Client: What is the target?

Consultant: It is a cation transporter dimerization domain-containing protein from Nitrososphaerota incertae sedis, possibly just one domain of it. The site spans several strands, neighbouring loops and part of a helix.

Client: Here is the target sequence: MSQARKDVPKDSKIYEIASDVPGVMGVHNVSHYTSDQMHYVSLHVMVSREMNLEQAHKISEEIEQKIFATIPDINHVTIHLEPHIAIPTTLKSDYKKTDQKILEILKEYGEIKKIGNIVTLYFDDLLKIDIDCSFDKDLTIESVHDLTSQIEQKIRGQFKNSVITIHPEPF

And the starting design, a 76-residue minibinder: NSLSEREEERLRQRIFYSLLDLSDRYRVARKRGVKPSEFRGIAEEVLERVFEGYPPGEVEKYREFFREAIERLLSQ

Here is the predicted structure of the unmutated complex.
Amino acid sequence: MSQARKDVPKDSKIYEIASDVPGVMGVHNVSHYTSDQMHYVSLHVMVSREMNLEQAHKISEEIEQKIFATIPDINHVTIHLEPHIAIPTTLKSDYKKTDQKILEILKEYGEIKKIGNIVTLYFDDLLKIDIDCSFDKDLTIESVHDLTSQIEQKIRGQFKNSVITIHPEPF
Amino acid sequence: NSLSEREEERLRQRIFYSLLDLSDRYRVARKRGVKPSEFRGIAEEVLERVFEGYPPGEVEKYREFFREAIERLLSQ
């Protein structure tokens, strides 16, 4: 009769360890799972937008080392580094103008069979835009990726400091 | 009295990622026909959990910011 594992770490411990590493500006999406008696952890870590490869390696290595040293039951750590997004000081008051420009751009792409919801968040100078678009259900994943990437680049060119994600759906 | 610089930084991080999560959840909810008023309960529960355990007077500007961000989200 196996006992329940009492030493499985809570997300808060992993957040604390990673957050304490110099250069870490945020942590999110901590997940745990066990496969074949191996305990896996993955997390997303926000770092400077100007980070280079050497800096990224050092930070990932330090986080990993501290997690292993503090929580020895963990067998594998996967760290996803992401550029930091600053906490907004103000919110923009006019999302409707942004939506109008986005719709104008989307309408130039005949491959889009339906434009769904557009959800916009503004954080400081960062504009986060998520868009649902329907495409021909028979398009390959490669074709859809190429289309969404092209459209995302077009929209990004119209909005300074923007992150654009098109969420494709079959029509 | 006041939050340490470290505690304040961690609160800002939690606020930001909670809002990103809410934004994605709201987009999906709208796609499924959920109205903004129906989503409000979820958003308010997230707000309360973000600020649970913090001294109210020390985080009021962050709570106000989070609430304003929720209202902006729901207006979309």

How are replacements judged?

Consultant: Each trial is compared with the parent sequence, the best design so far. Structures and outcomes alike come from computed models of the complex, not from measurement.

Client: The first trial puts phenylalanine in place of Leu20 in the binder's first helix and leucine in place of Glu44 in its second.

Consultant: The starting design has no reliable pose, so neither old residue has definable contacts. The pair is predicted to boost binding and is carried forward. Phe20 rests against the target's Ile85 and Lys128, while Leu44 makes no consistent contact. That suggests Phe20 matters more, but this trial cannot separate them.

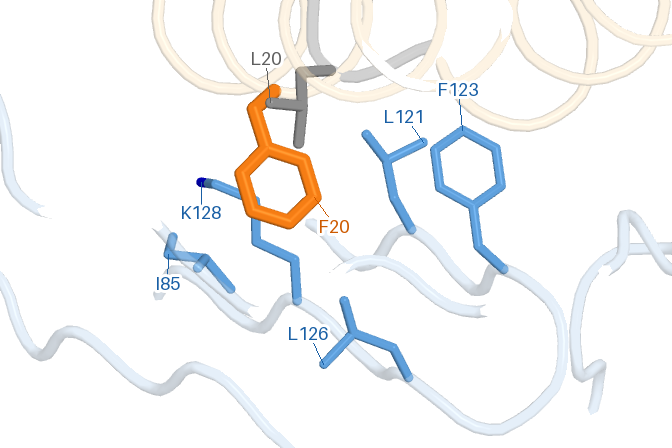
Phenylalanine in place of Leu20 near target Ile85, Phe123 and Lys128, with the old side chain gray, the new orange and target residues blue. Here and below, any dashes link polar atoms that lie close in one sampled model; the text counts only contacts that most of the models share.

Client: What about tyrosine in place of Ile15, with glutamate in place of Asp21?

Consultant: Ile15 grazes the target's Phe123, and Asp21 hydrogen-bonds to its His28. Together these replacements are expected to reduce affinity, so both are dropped. The pose becomes uncertain. Either larger side chain might fit poorly.

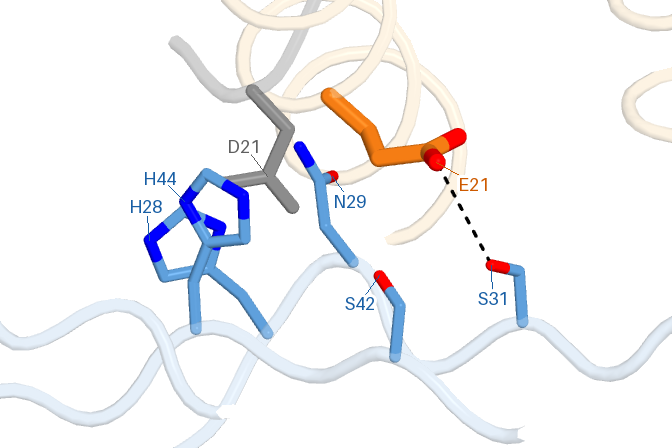
Glutamate in place of Asp21, near target His28 and Asn29.

Client: And aspartate in place of Tyr17?

Consultant: Tyr17 lies against the target's Gly26, His28, Met46 and Ile87 and hydrogen-bonds to the backbone of Ile85. Aspartate is predicted to diminish binding and is discarded. No dependable pose emerges, probably because a short, charged group cannot cover that largely nonpolar patch.

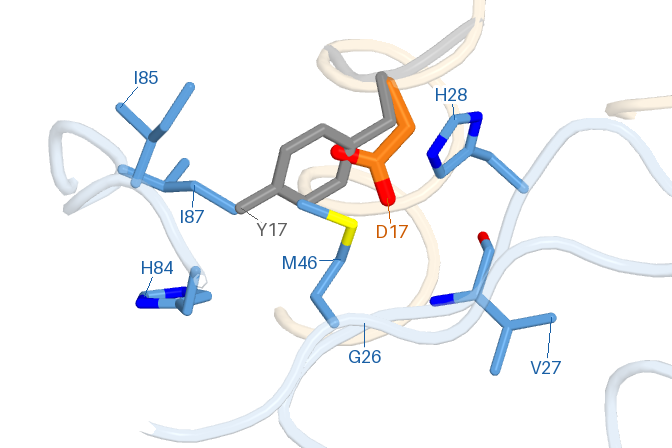
Aspartate in place of Tyr17, with target His28, Met46, Ile85 and Ile87.

Client: How does lysine in place of Phe16 fare?

Consultant: Phe16 touches the target's Ile87, Pro88, Phe123 and Leu126. Lysine is expected to enhance affinity and joins the parent sequence. It keeps only the Phe123 contact, but the binder shifts. Its Arg6 and Arg10 lose salt bridges to target Asp20, its Arg12 and Arg72 gain them with Asp124 and Asp99, and its Phe65 meets Pro88. The benefit may come from this repositioning.

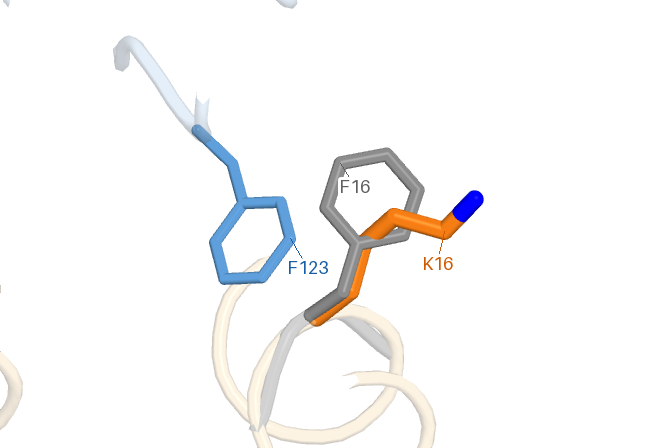
Lysine in place of Phe16, beside target Phe123.

Client: Suppose we put leucine back in place of Phe20.

Consultant: Phe20 now sits against the target's Phe123, Leu126 and Lys128. The reversal is predicted to diminish binding sharply, so phenylalanine stays. With leucine the pose is unresolved, suggesting that this patch needs a broad ring and not merely a hydrophobic group.

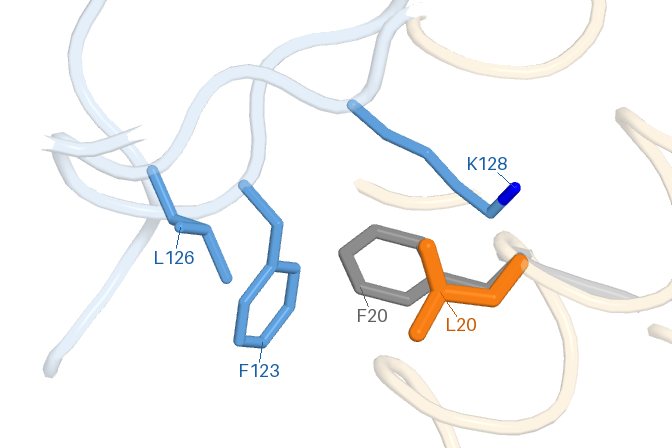
Leucine in place of Phe20, with target Phe123, Leu126 and Lys128.

Client: What of proline in place of Lys16, plus arginine in place of Lys31?

Consultant: Lys16 touches target Phe123, and Lys31, further along the same helix, forms salt bridges with target Asp132 and Glu169. A large drop in affinity is expected, and neither is kept. The model finds no convincing pose. Arginine preserves the charge while proline disrupts helices, making proline the likelier cause, though it is not isolated here.

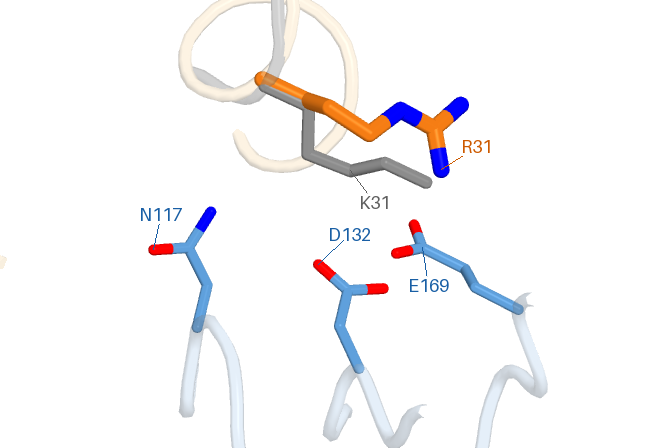
Arginine in place of Lys31, near target Asn117, Asp132 and Glu169.

Client: And lysine in place of Phe20?

Consultant: The ring still contacts the target's Phe123, Leu126 and Lys128. Lysine is predicted to diminish binding greatly and is rejected. No firm pose remains. It presumably sacrifices aromatic packing while bringing a positive charge close to Lys128.

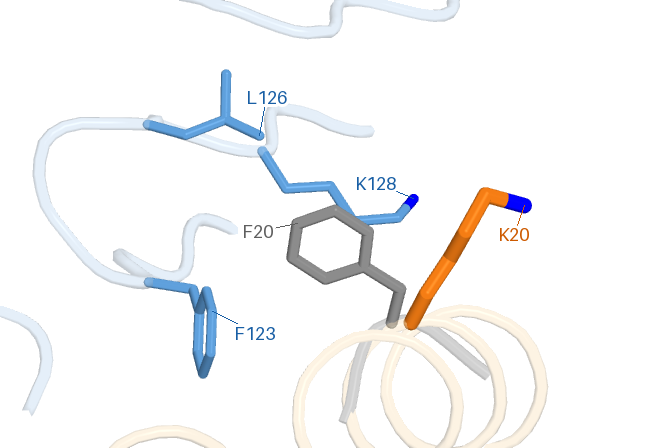
Lysine in place of Phe20, shown with target Phe123, Leu126 and Lys128.

Client: Next is histidine in place of Lys31, with tyrosine in place of Arg72 in the third helix.

Consultant: Lys31 pairs with target Asp132 and Glu169. Arg72 lies against target Tyr95, pairs with Asp99 and hydrogen-bonds to Thr120. Predicted binding is essentially unchanged, so the parent sequence stands. In a shifted pose, His31 has no lasting contact, while Tyr72 touches Thr120 and Leu121 and hydrogen-bonds to the Thr120 backbone. New contacts may offset the lost salt bridges.

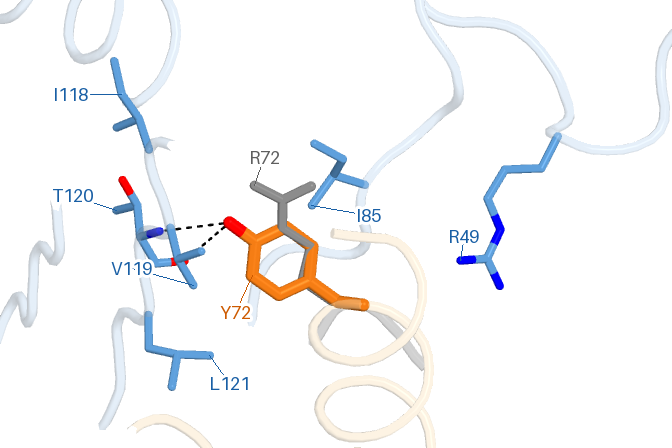
Tyrosine in place of Arg72, near target Val119, Thr120 and Leu121.

Client: How about lysine in place of Arg30 and glutamate in place of Arg67?

Consultant: Arg30 only brushes target Asn117, and Arg67, in the third helix, has no regular contact. The combination is expected to enhance affinity, and both are retained. Lys30 settles against Asn117, while Glu67 stays out of the interface. Elsewhere, binder Leu3 gains a backbone hydrogen bond to target Arg49, and binder Tyr62 and Phe65 reach Pro88 and Thr89, although Phe20 loses touch with Phe123. Neither replacement can be credited alone.

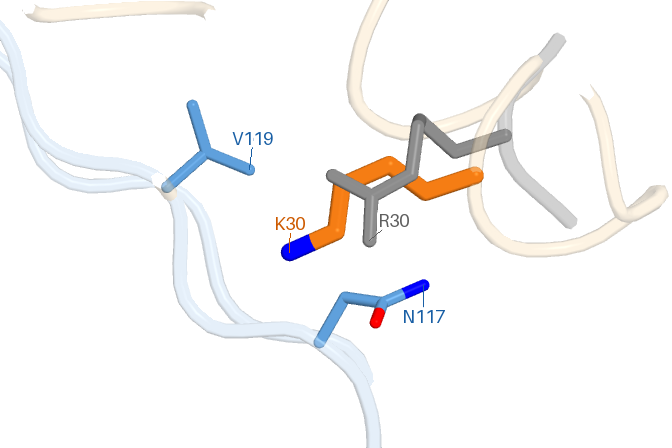
Lysine in place of Arg30, beside target Asn117 and Val119.

Client: What happens with serine in place of Phe20?

Consultant: Here Phe20 contacts the target's Leu121, Leu126 and Lys128. Serine is expected to reduce affinity severely, so it is set aside. The pose is again indeterminate. A tiny polar side chain probably leaves this nonpolar surface uncovered.

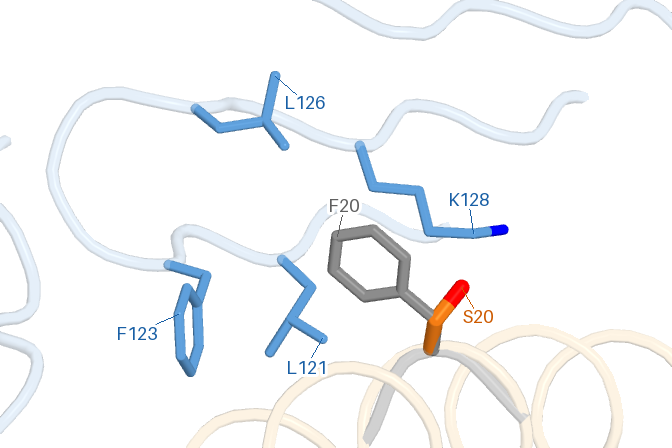
Serine in place of Phe20, with target Leu121, Leu126 and Lys128.

Client: And valine in place of Ser23?

Consultant: Ser23, about one helical turn beyond Phe20, makes only glancing contact with the target's Val119, Leu121 and Asp130. Valine is predicted to boost binding substantially and enters the parent sequence. It packs against all three and Lys128, probably filling space that serine leaves open. Binder Leu19 also reaches Leu121 and Phe20 regains Phe123, apparently outweighing a lost salt bridge between binder Asp24 and Lys128.

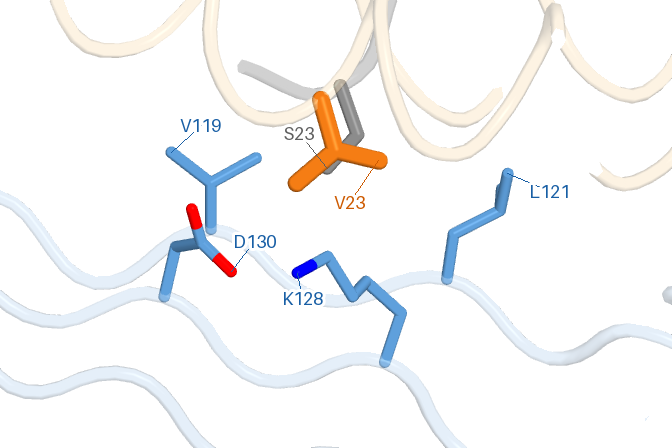
Valine in place of Ser23, among target Val119, Leu121, Lys128 and Asp130.

Client: What does valine in place of Ile15 do?

Consultant: Ile15 leans on target Phe123. Expected affinity stays about level, and isoleucine remains. Valine scarcely reaches the ring, and binder Leu3 and Glu5 lose contacts with target Arg49 and Ser48, so these interactions seem to contribute little.

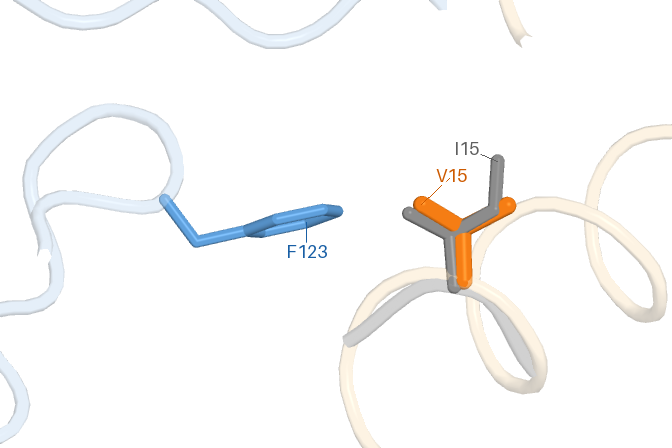
Valine in place of Ile15, next to target Phe123.

Client: Now take valine in place of Ile15 together with glutamine in place of Arg72.

Consultant: Ile15 touches target Phe123, while Arg72 contacts Tyr95 and Leu121 and pairs with Asp99. This trial is predicted to diminish binding and is not adopted. Val15 just skims Phe123, and Gln72 keeps only Leu121. Since valine alone is roughly neutral, glutamine is the likelier cause.

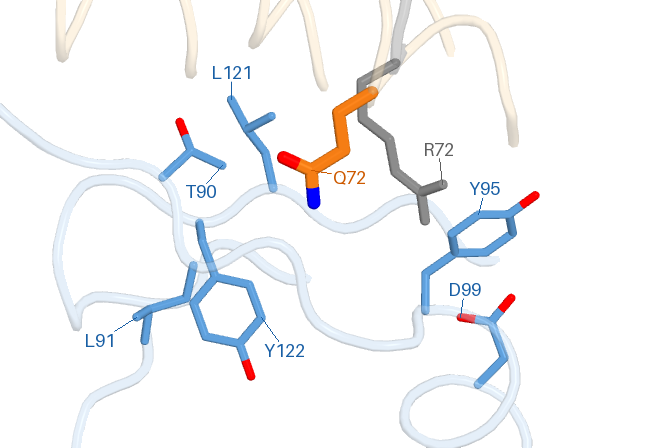
Glutamine in place of Arg72, with target Tyr95, Asp99 and Leu121.

Client: And glutamine in place of Arg72 by itself?

Consultant: Against the same parent sequence, with Arg72 paired to target Asp99, a steep reduction in affinity is expected. Arginine stays. The binder shifts, and Gln72 touches target Tyr95, Leu121 and Tyr122, hydrogen-bonding to the Tyr122 backbone. Glutamine may lack both arginine's charge and the broad surface that tyrosine offers. The contacts do not explain why it fares worse without Val15.

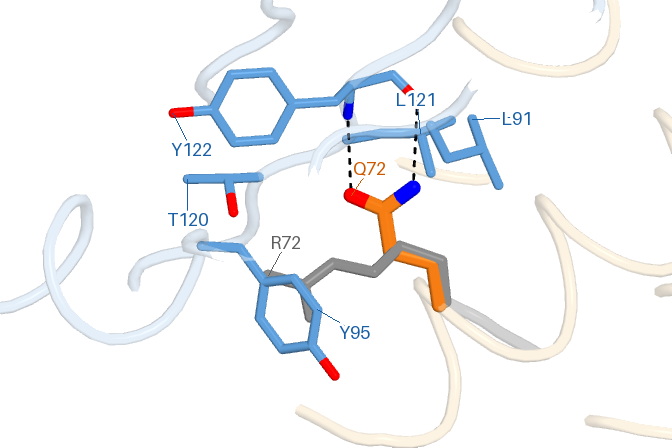
Glutamine in place of Arg72, near target Tyr95, Leu121 and Tyr122.

Client: What about proline in place of Lys16 alone?

Consultant: Lys16 rests on target Phe123. Proline is predicted to diminish binding markedly and is left out. It touches target Pro88 and Phe123, but the pose moves and the binder's N-terminal contacts with Ser48 and Arg49 disappear. Lacking a backbone amide hydrogen, proline probably distorts the helix that carries Phe20 and Val23.

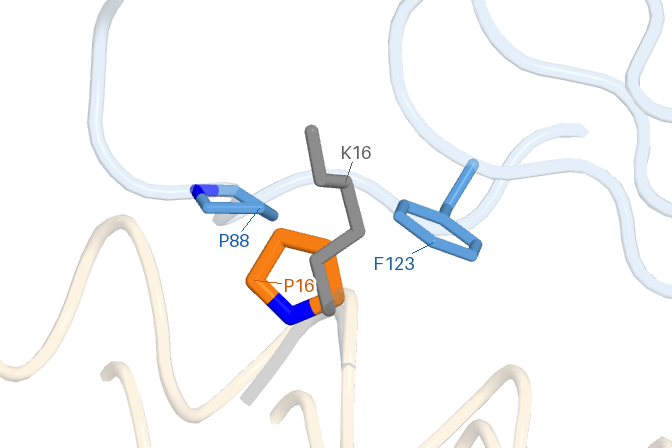
Proline in place of Lys16, beside target Pro88 and Phe123.

Client: And lysine in place of Phe65?

Consultant: From the third helix, Phe65 contacts the target's Pro88, Thr89, Thr90 and Phe123. Lysine is expected to reduce affinity considerably and is not kept. The binder shifts, leaving Lys65 with only a faint touch on Phe123. A flexible, charged chain seems unable to span loop and strand as the ring does.

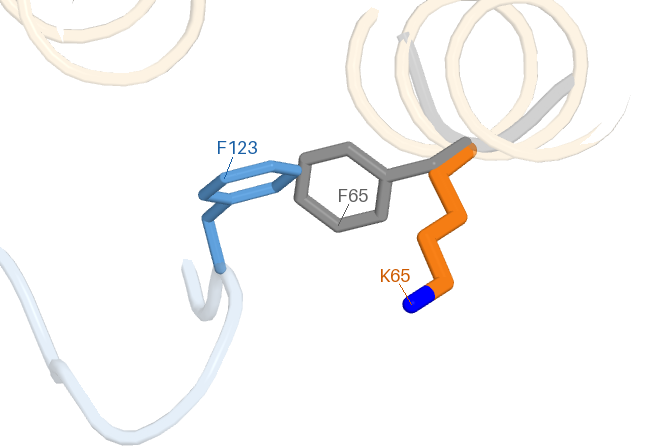
Lysine in place of Phe65, near target Phe123.

Client: Which design is best overall?

Consultant: The one with Lys16, Phe20, Val23, Lys30, Leu44 and Glu67. It has a confidently modelled interface and is predicted to bind far better than the starting design.

Its sequence is: NSLSEREEERLRQRIKYSLFDLVDRYRVAKKRGVKPSEFRGIALEVLERVFEGYPPGEVEKYREFFEEAIERLLSQ

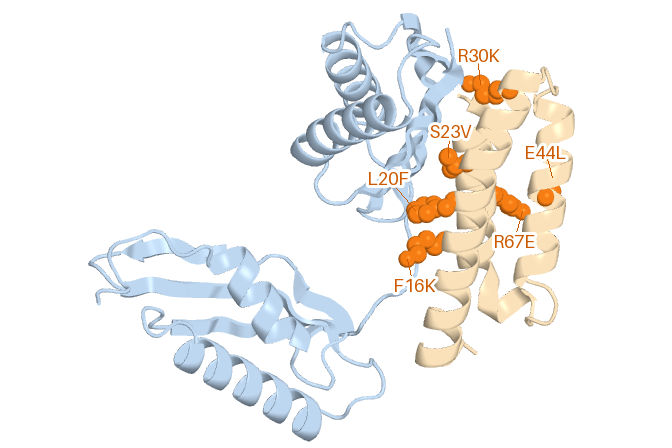
The final complex, with the target pale blue, the binder pale orange and side chains that differ from the start as orange spheres.

Client: So what does this target want from a binder?

Consultant: The predictions favor a nonpolar core built from three binder positions. These are an aromatic ring at 20 against target Phe123, Leu126 and Lys128, a compact hydrophobic side chain at 23 against Val119 and Leu121, and another ring at 65 between the Pro88 loop and Phe123.

Around that core, binder Arg12 pairs with target Asp124, Arg27 with Asp132, Lys31 with Asp132 and Glu169, and Arg72 with Asp99. Not every salt bridge appears essential, since His31 and Tyr72 together are tolerated. Position 16 favors lysine over phenylalanine, and 15 accepts isoleucine or valine.

The models argue against leucine, lysine or serine at 20, lysine at 65, glutamine at 72 and proline at 16. Aspartate at 17 is also disfavored, though that evidence comes from an earlier pose.